Minibinder variants against the addiction module toxin RelE

The binder covers a patch of RelE where strands bearing isoleucine and leucine side chains are flanked by helical segments rich in lysine, arginine and other polar residues.

Target sequence: MRVIAKKTLRQFWERFPDAEDALKSWHAETEAAAWQTPAEVKAQFHSASIVKDSRVVFNICGNKYRLVVKISYKNGIVLIRFVGTHKEYDAVDVEVV

Starting binder, 67 residues: NLYLEMRRAAKVLYLRIARQYFDSGRLDKESYETLVDILRMMFADPDESLADVTKFFLEFLKRTVKQ

The predicted pose of the binder on its target:
Amino acid sequence: MRVIAKKTLRQFWERFPDAEDALKSWHAETEAAAWQTPAEVKAQFHSASIVKDSRVVFNICGNKYRLVVKISYKNGIVLIRFVGTHKEYDAVDVEVV
Amino acid sequence: NLYLEMRRAAKVLYLRIARQYFDSGRLDKESYETLVDILRMMFADPDESLADVTKFFLEFLKRTVKQ
Repeated sequence: MRVIAKKTLRQFWERFPDAEDALKSWHAETEAAAWQTPAEVKAQFHSASIVKDSRVVFNICGNKYRLVVKISYKNGIVLIRFVGTHKEYDAVDVEVV
Repeated sequence: NLYLEMRRAAKVLYLRIARQYFDSGRLDKESYETLVDILRMMFADPDESLADVTKFFLEFLKRTVKQ
């Protein structure tokens, strides 16, 4: 998959250094992946939540951080819509971010 | 600043080109909506240079535009 914008992940772990290894691992696995369906995402990331409008929510460092993406399976694109703490995520409308 | 003006003009132009391909049936709806989302995200990111956005835009169209 092509991840856009991976700079968002770097900017986040510069603020939250304990997220760096987990986000780098997620990025590497996602870049290597060829997901064609939400089920394939969930099979690789069991704790992921499948949301409306092609969005997926990943748990990073257990419950500490949330990563929200929008996926175009046809185009092989993963759009990073949000990354933040669990508290910040509570204020986000995941279906439209 | 001339660069920022050129960048804003490029965003308008690329969105118009994408719409023209969509309206003419040469770009399917999912690819058009994905491209619009990408362009909005990349143009809003100051770390994405105009050159990088332009390169992505042209390569995306090359892969997705029919005929």

At the start, the binder meets this patch mainly through helix 2, with help from the preceding loop and helix 3. All structures and outcomes here reflect a model's predictions rather than laboratory measurements. Each trial edits the best design so far, called the incumbent, and is compared with it.

1. What does S31R, in binder helix 2, do? Result: It ranks worse, and the incumbent stays. Ser31 hydrogen-bonds to target Asn75, whereas the arginine variant cannot be placed reliably. A long cationic side chain is probably a poor substitute for a short hydroxyl-bearing one so near target Lys74.

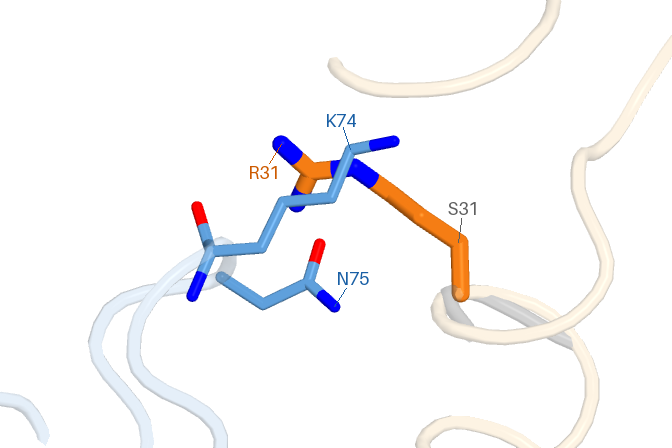
S31R is overlaid on the earlier pose near target Lys74 and Asn75, with the old side chain gray, the new one orange and target residues blue. In every panel, a dashed line is a polar contact in that particular model; a bond that most other predictions lack is treated as absent in the text.

2. How does E30K/D45P, in helix 2 and the following loop, fare? Result: The pair ranks worse and is dropped. Glu30 hydrogen-bonds to target Ser72 and rests against Lys74, while binder Asp45 grazes target Ala5 and Lys7. The variant's pose is uncertain. Either charge reversal beside a lysine or proline's constraint on the loop could be responsible.

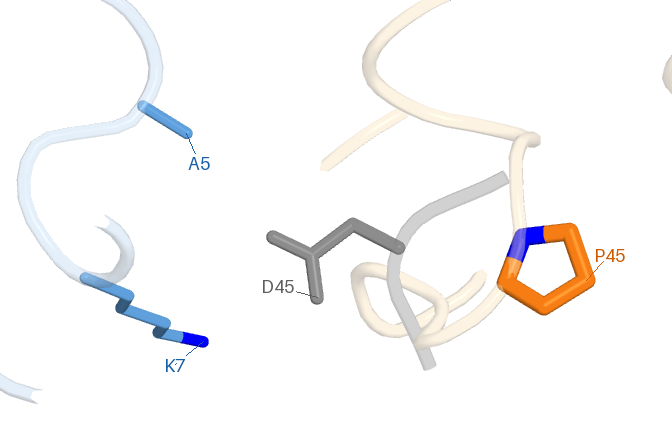
D45P is overlaid on the earlier pose beside target Ala5 and Lys7.

3. What follows from E30L/I38L, both in helix 2? Result: This variant ranks worse, so neither edit is kept. Leucine cannot make Glu30's hydrogen bond to target Ser72, and it branches differently from Ile38, which lies against target Ile4 and Ile77. No dependable pose emerges, and the two effects cannot be separated.

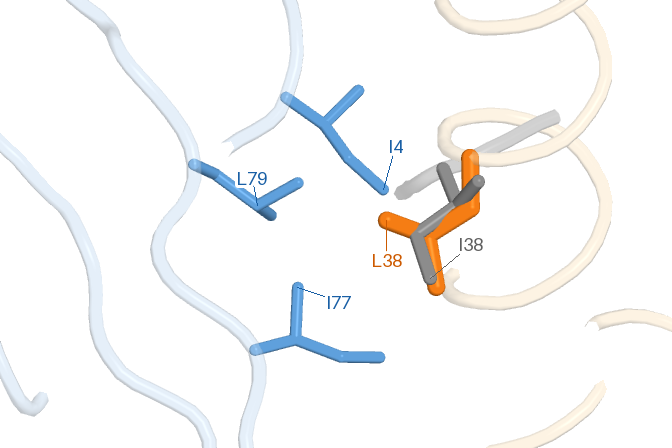
I38L appears with target Ile4, Ile77 and Leu79.

4. Where does T34S/D37W, also in helix 2, rank? Result: It ranks worse and is set aside. In the incumbent, Thr34 touches target Ile77 and Asp37 touches target Leu79. Serine removes a methyl group and tryptophan adds a bulky ring, but the variant's placement is too uncertain to show which matters.

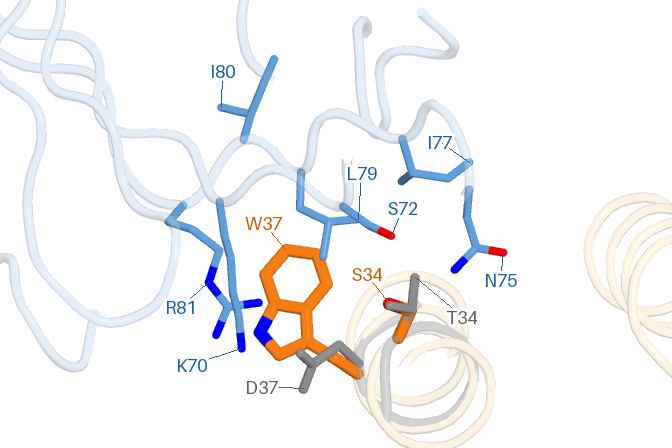
T34S/D37W is overlaid on the earlier pose near target Ser72, Ile77, Leu79 and Arg81.

5. What is the effect of D47Y, in the loop between helices 2 and 3? Result: The design ranks about the same, and Asp47 stays. The aspartate has no stable partner at this stage, while tyrosine lies against target Arg10. Aromatic rings often pair well with arginine, but this added contact brings no evident benefit.

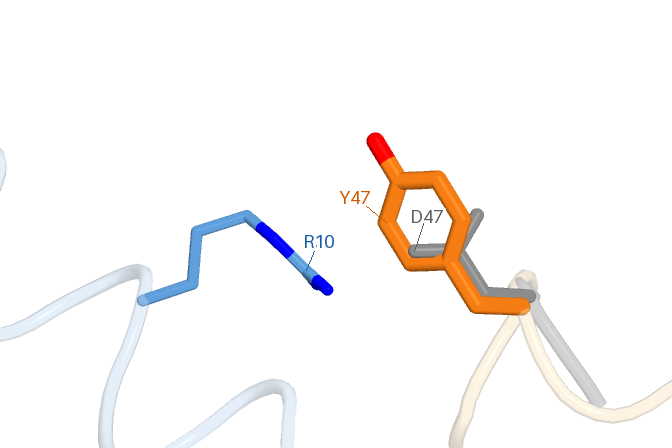
D47Y appears beside target Arg10, with the old binder overlaid on the new pose.

6. How does E48Y/D52E, in that loop and helix 3, compare? Result: It ranks better and becomes the incumbent. Glu48 has no lasting target contact, but Tyr48 settles against target Ala5. Neither aspartate nor glutamate at binder position 52 engages the target steadily here. The ring's packing is the likelier explanation, although the edits are not tested separately.

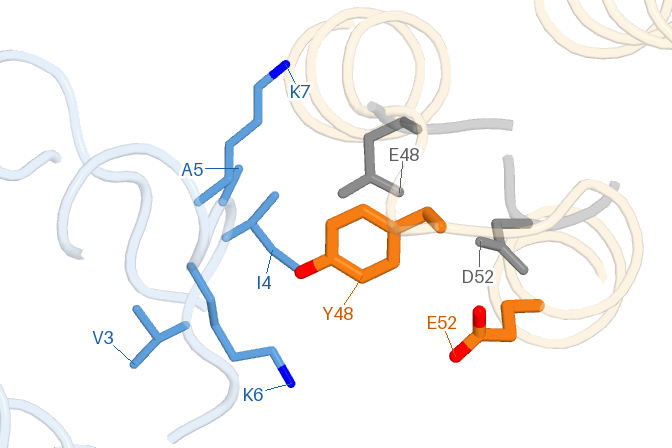
E48Y/D52E is shown with target residues Val3 through Lys7.

7. What happens with the loop edit P46D? Result: The variant ranks better, and the edit is carried forward. Pro46 only brushes target Lys7, whereas Asp46 forms a salt bridge with it. The gain plausibly comes from giving this basic edge of RelE an opposite charge, though removing proline may also let the loop adjust.

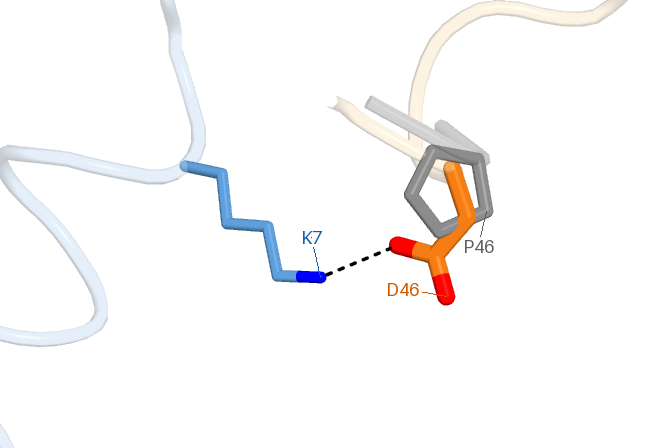
P46D is shown beside target Lys7.

8. How does D37V/M41K, in helix 2, perform? Result: It ranks far worse and is discarded. Asp37 contacts target Leu79, and binder Met41 nestles among target Ile4, Leu79 and Ile80. The variant has no trustworthy pose. Burying lysine's charge in that hydrophobic patch would probably be costly, but valine may share the blame.

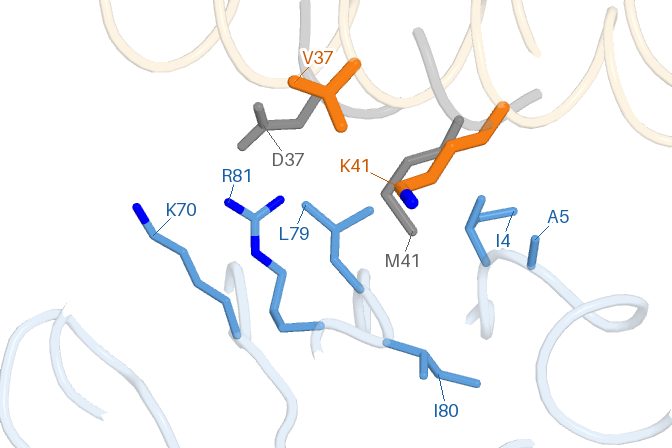
D37V/M41K appears with target Ile4, Leu79, Ile80 and Arg81.

9. What does D47K do in the loop? Result: The design ranks far worse, so Asp47 remains. In the current incumbent, Asp47 forms a salt bridge with target Arg10. Lysine puts a like charge beside that arginine, and the bridge from binder Asp46 to target Lys7 also disappears. Since uncharged tyrosine is tolerated in an earlier background, repulsion may matter more than the missing aspartate.

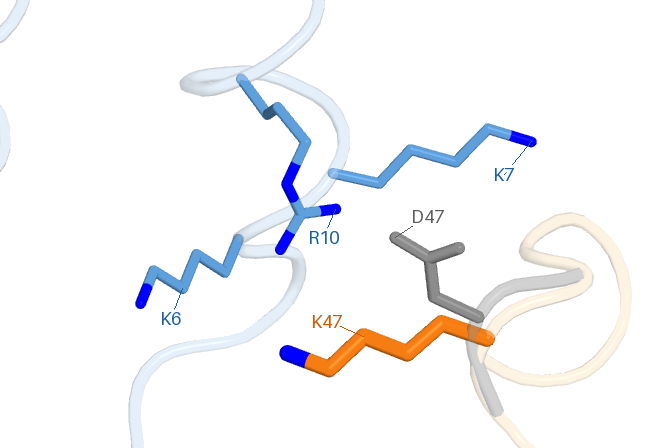
D47K is shown with target Lys6, Lys7 and Arg10.

10. Where does the loop edit D45W leave the design? Result: It ranks far worse and is not kept. Asp45 now sits against target Ala5 and Lys7 and hydrogen-bonds to the Lys7 backbone. Tryptophan touches both and reaches target Thr8 and Gln11, but lacks that bond. Binder Asp47 also loses target Arg10, and binder Phe56 loses target Ile77. Broader contact apparently cannot replace a well-placed polar anchor.

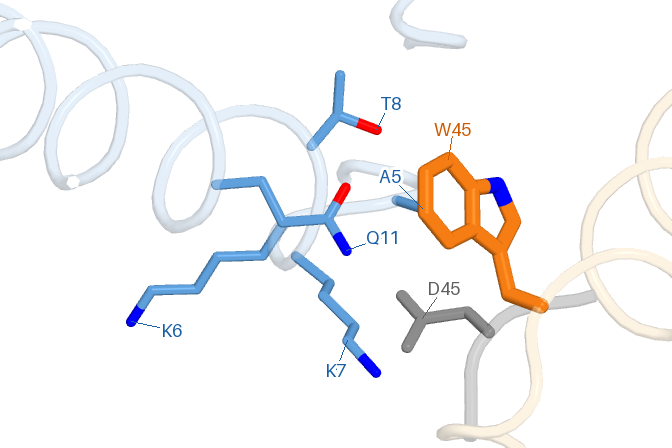
D45W appears with target Ala5, Lys7, Thr8 and Gln11.

11. What comes of R63G, in helix 3? Result: It ranks worse, leaving the incumbent in place. Arg63 only skims target Asn75, and glycine makes no steady contact. That small difference explains little; glycine's tendency to destabilize helices is a possible cause.

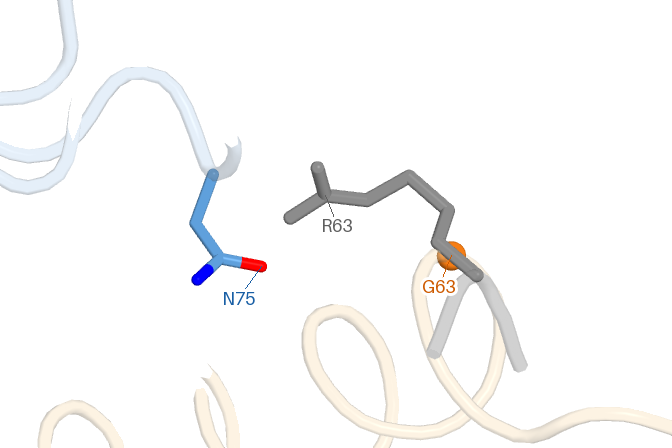
R63G is shown near target Asn75.

12. How does D45R fare in the loop? Result: This edit ranks far worse and is dropped. Arginine hydrogen-bonds to target Gln11 in place of Asp45's hold on the target Lys7 backbone. Some contacts appear elsewhere, including a backbone hydrogen bond between binder Asp47 and target Lys7, but binder Met41 leaves target Ile4 and Leu79. As with tryptophan, a large replacement seems to disturb the interface well beyond the loop.

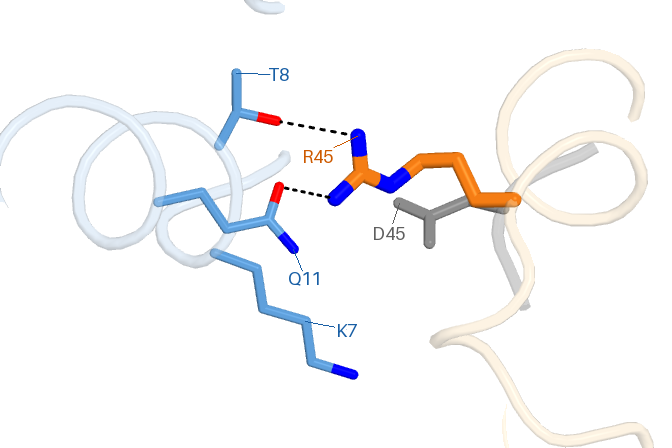
D45R appears with target Lys7, Thr8 and Gln11, with the old binder overlaid on the new pose.

13. What is the outcome of I38M/M41V, in helix 2? Result: The pair ranks far worse, and the incumbent stands. Ile38 rests on target Ile77, which Met38 only grazes. Val41 touches target Ile4 and Ala5 but misses Leu79 and Ile80, both reached by binder Met41. Valine may be too short to span the patch, although neither edit is isolated.

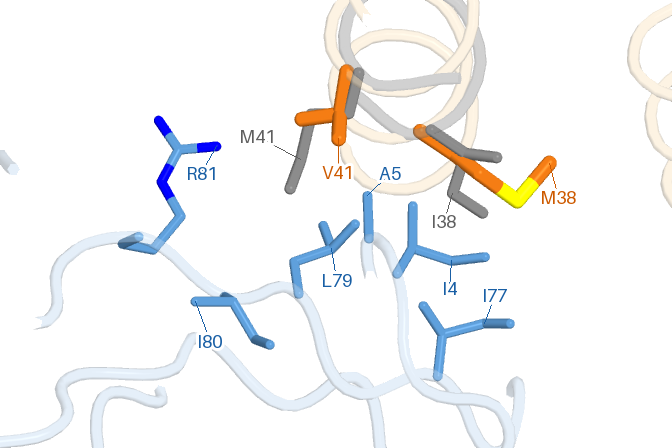
I38M/M41V is shown with target Ile4, Ala5, Ile77, Leu79 and Ile80.

14. How does T34Q, in helix 2, compare? Result: It ranks far worse, so Thr34 is retained. Threonine fits against target Ser72 and Ile77, while glutamine hydrogen-bonds to target Ser72 and Asn75. Binder Glu30 and Ser31 lose their own bonds to those same residues. The longer side chain appears to take over its neighbors' partners while giving up threonine's close packing.

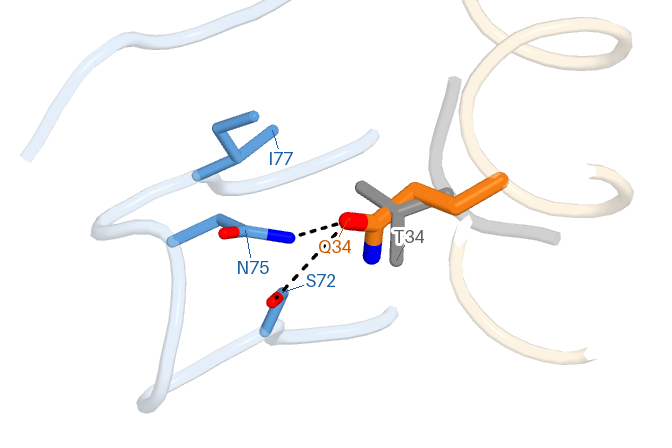
T34Q appears with target Ser72, Asn75 and Ile77.

15. What happens with S31M, in the same helix? Result: The variant ranks far worse and is set aside. Methionine trades serine's hydrogen bond to target Asn75 for contact with target Lys74. Binder Asp28 loses its salt bridge to that lysine, and binder Glu30 loses its bond to target Ser72. Despite new packing elsewhere, the added bulk seems to disrupt this polar cluster.

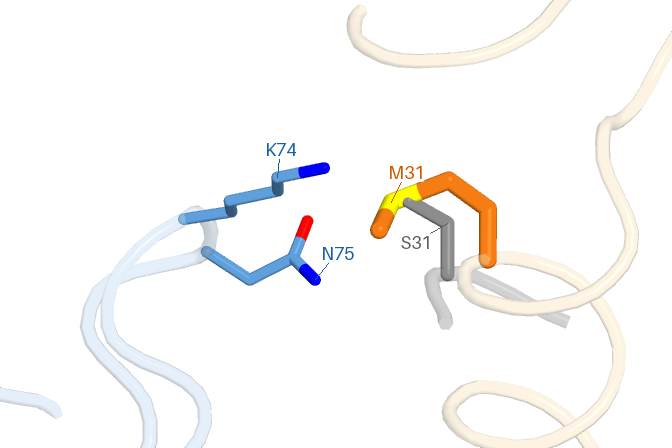
S31M is shown beside target Lys74 and Asn75.

16. Where does S31W/T64Q, in helices 2 and 3, rank? Result: It ranks far worse, and neither edit is kept. Trp31 covers target Ser72, Lys74 and Asn75 without serine's hydrogen bond. Gln64 touches target Lys74 and bonds to Asn75, which binder Thr64 scarcely reaches. Binder Asp28 and Glu30 again lose their polar links. The resemblance to S31M suggests crowding at position 31, though glutamine may contribute.

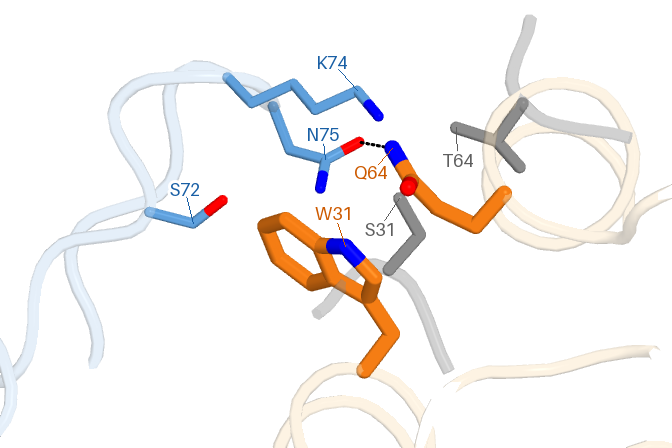
S31W/T64Q appears with target Ser72, Lys74 and Asn75.

17. What does Y48F/F60L, in the loop and helix 3, do? Result: The combination ranks far worse and is discarded. Tyr48 now lies against target Ala5 and Lys6 and hydrogen-bonds to the Lys6 backbone. Phenylalanine, lacking the hydroxyl, touches target Ala5 and Lys7 without that bond. Leu60 gives up Phe60's contact with target Asn75 and only brushes target Ile4 and Ile77. Either loss, or both, could explain the drop.

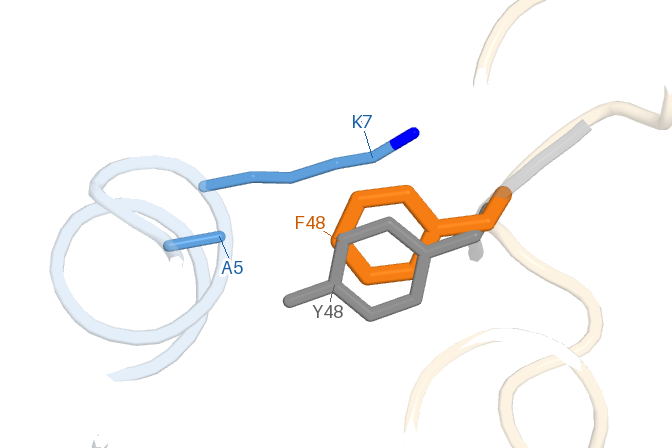
Y48F appears with target Ala5 and Lys7, with the old binder overlaid on the new pose.

18. What is the effect of I38A, in helix 2? Result: It ranks better and becomes the incumbent. Ile38 presses on target Ile77, whereas alanine makes only glancing contact with target Ile4 and Leu79. However, binder Phe56 gains target Ile4, and binder Phe60 gains target Ile77. A smaller side chain may make room for these rings to settle onto the strands. The larger leucine and methionine, tried only alongside other edits, bring no such improvement.

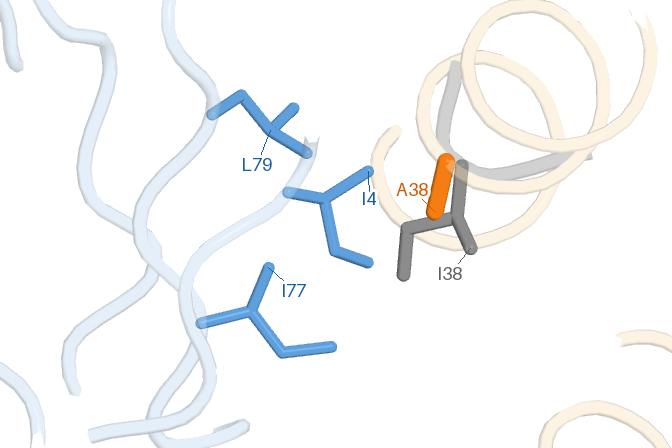
I38A is shown with target Ile4, Ile77 and Leu79.

19. How does D28Q, in the loop before helix 2, fare? Result: It ranks about level with the incumbent, which is retained. Asp28's salt bridge with target Lys74 gives way to a faint touch from glutamine. The bridge seems to contribute little, perhaps because water competes for charges at the rim of an interface.

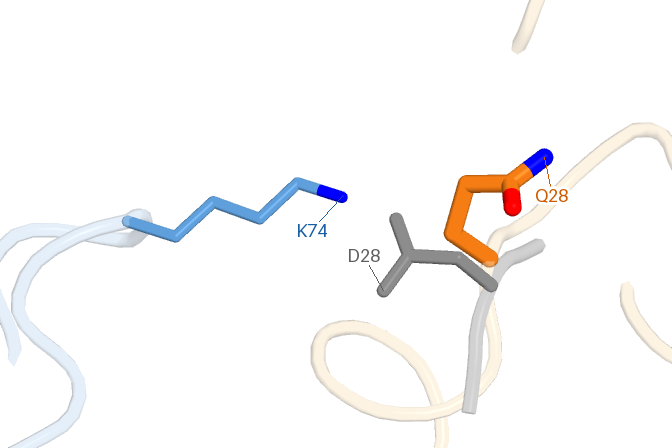
D28Q is shown beside target Lys74.

The best design overall comes from trial 18 and carries I38A/P46D/E48Y/D52E. It ranks far better than the start, and its interface is predicted with confidence.

Final sequence: NLYLEMRRAAKVLYLRIARQYFDSGRLDKESYETLVDALRMMFADDDYSLAEVTKFFLEFLKRTVKQ

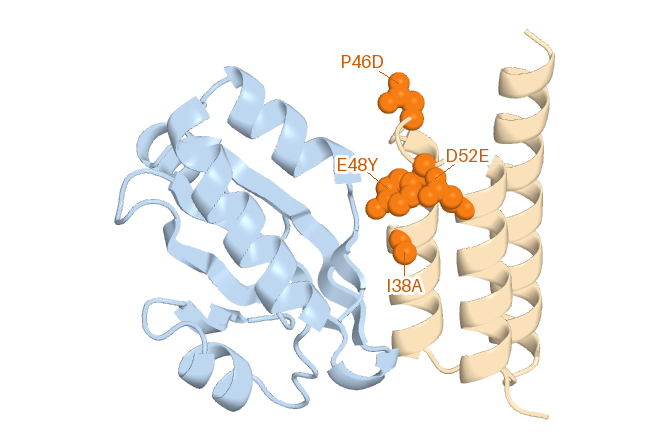
The final complex shows the target in pale blue and the binder in pale orange, with side chains that differ from the start as orange spheres.

The predictions favor a binder with a hydrophobic center over target Ile4, Ile77, Leu79 and Ile80. Binder Met41 supplies a long nonpolar side chain, supported by Met42 and the rings of Phe56 and Phe60, while position 38 does better with alanine than with isoleucine. Near target Ser72 and Asn75, the favored arrangement is compact Ser31 and Thr34 beside a hydrogen-bonding Glu30; the charge on binder Asp28 appears optional.

Along the target's basic edge, the predictions favor an acidic loop. Binder Asp45 and Tyr48 hydrogen-bond to the target backbone, while Asp46 and Asp47 pair with target Lys7 and Arg10, respectively. In the final model, binder Glu52 also pairs with target Lys6, and binder Asp37 with target Arg81. The changes to avoid, by these predictions, are bulk at binder positions 31, 34 and 45, positive charge at 45 and 47 and probably at 30 and 41, and glycine at helical position 63.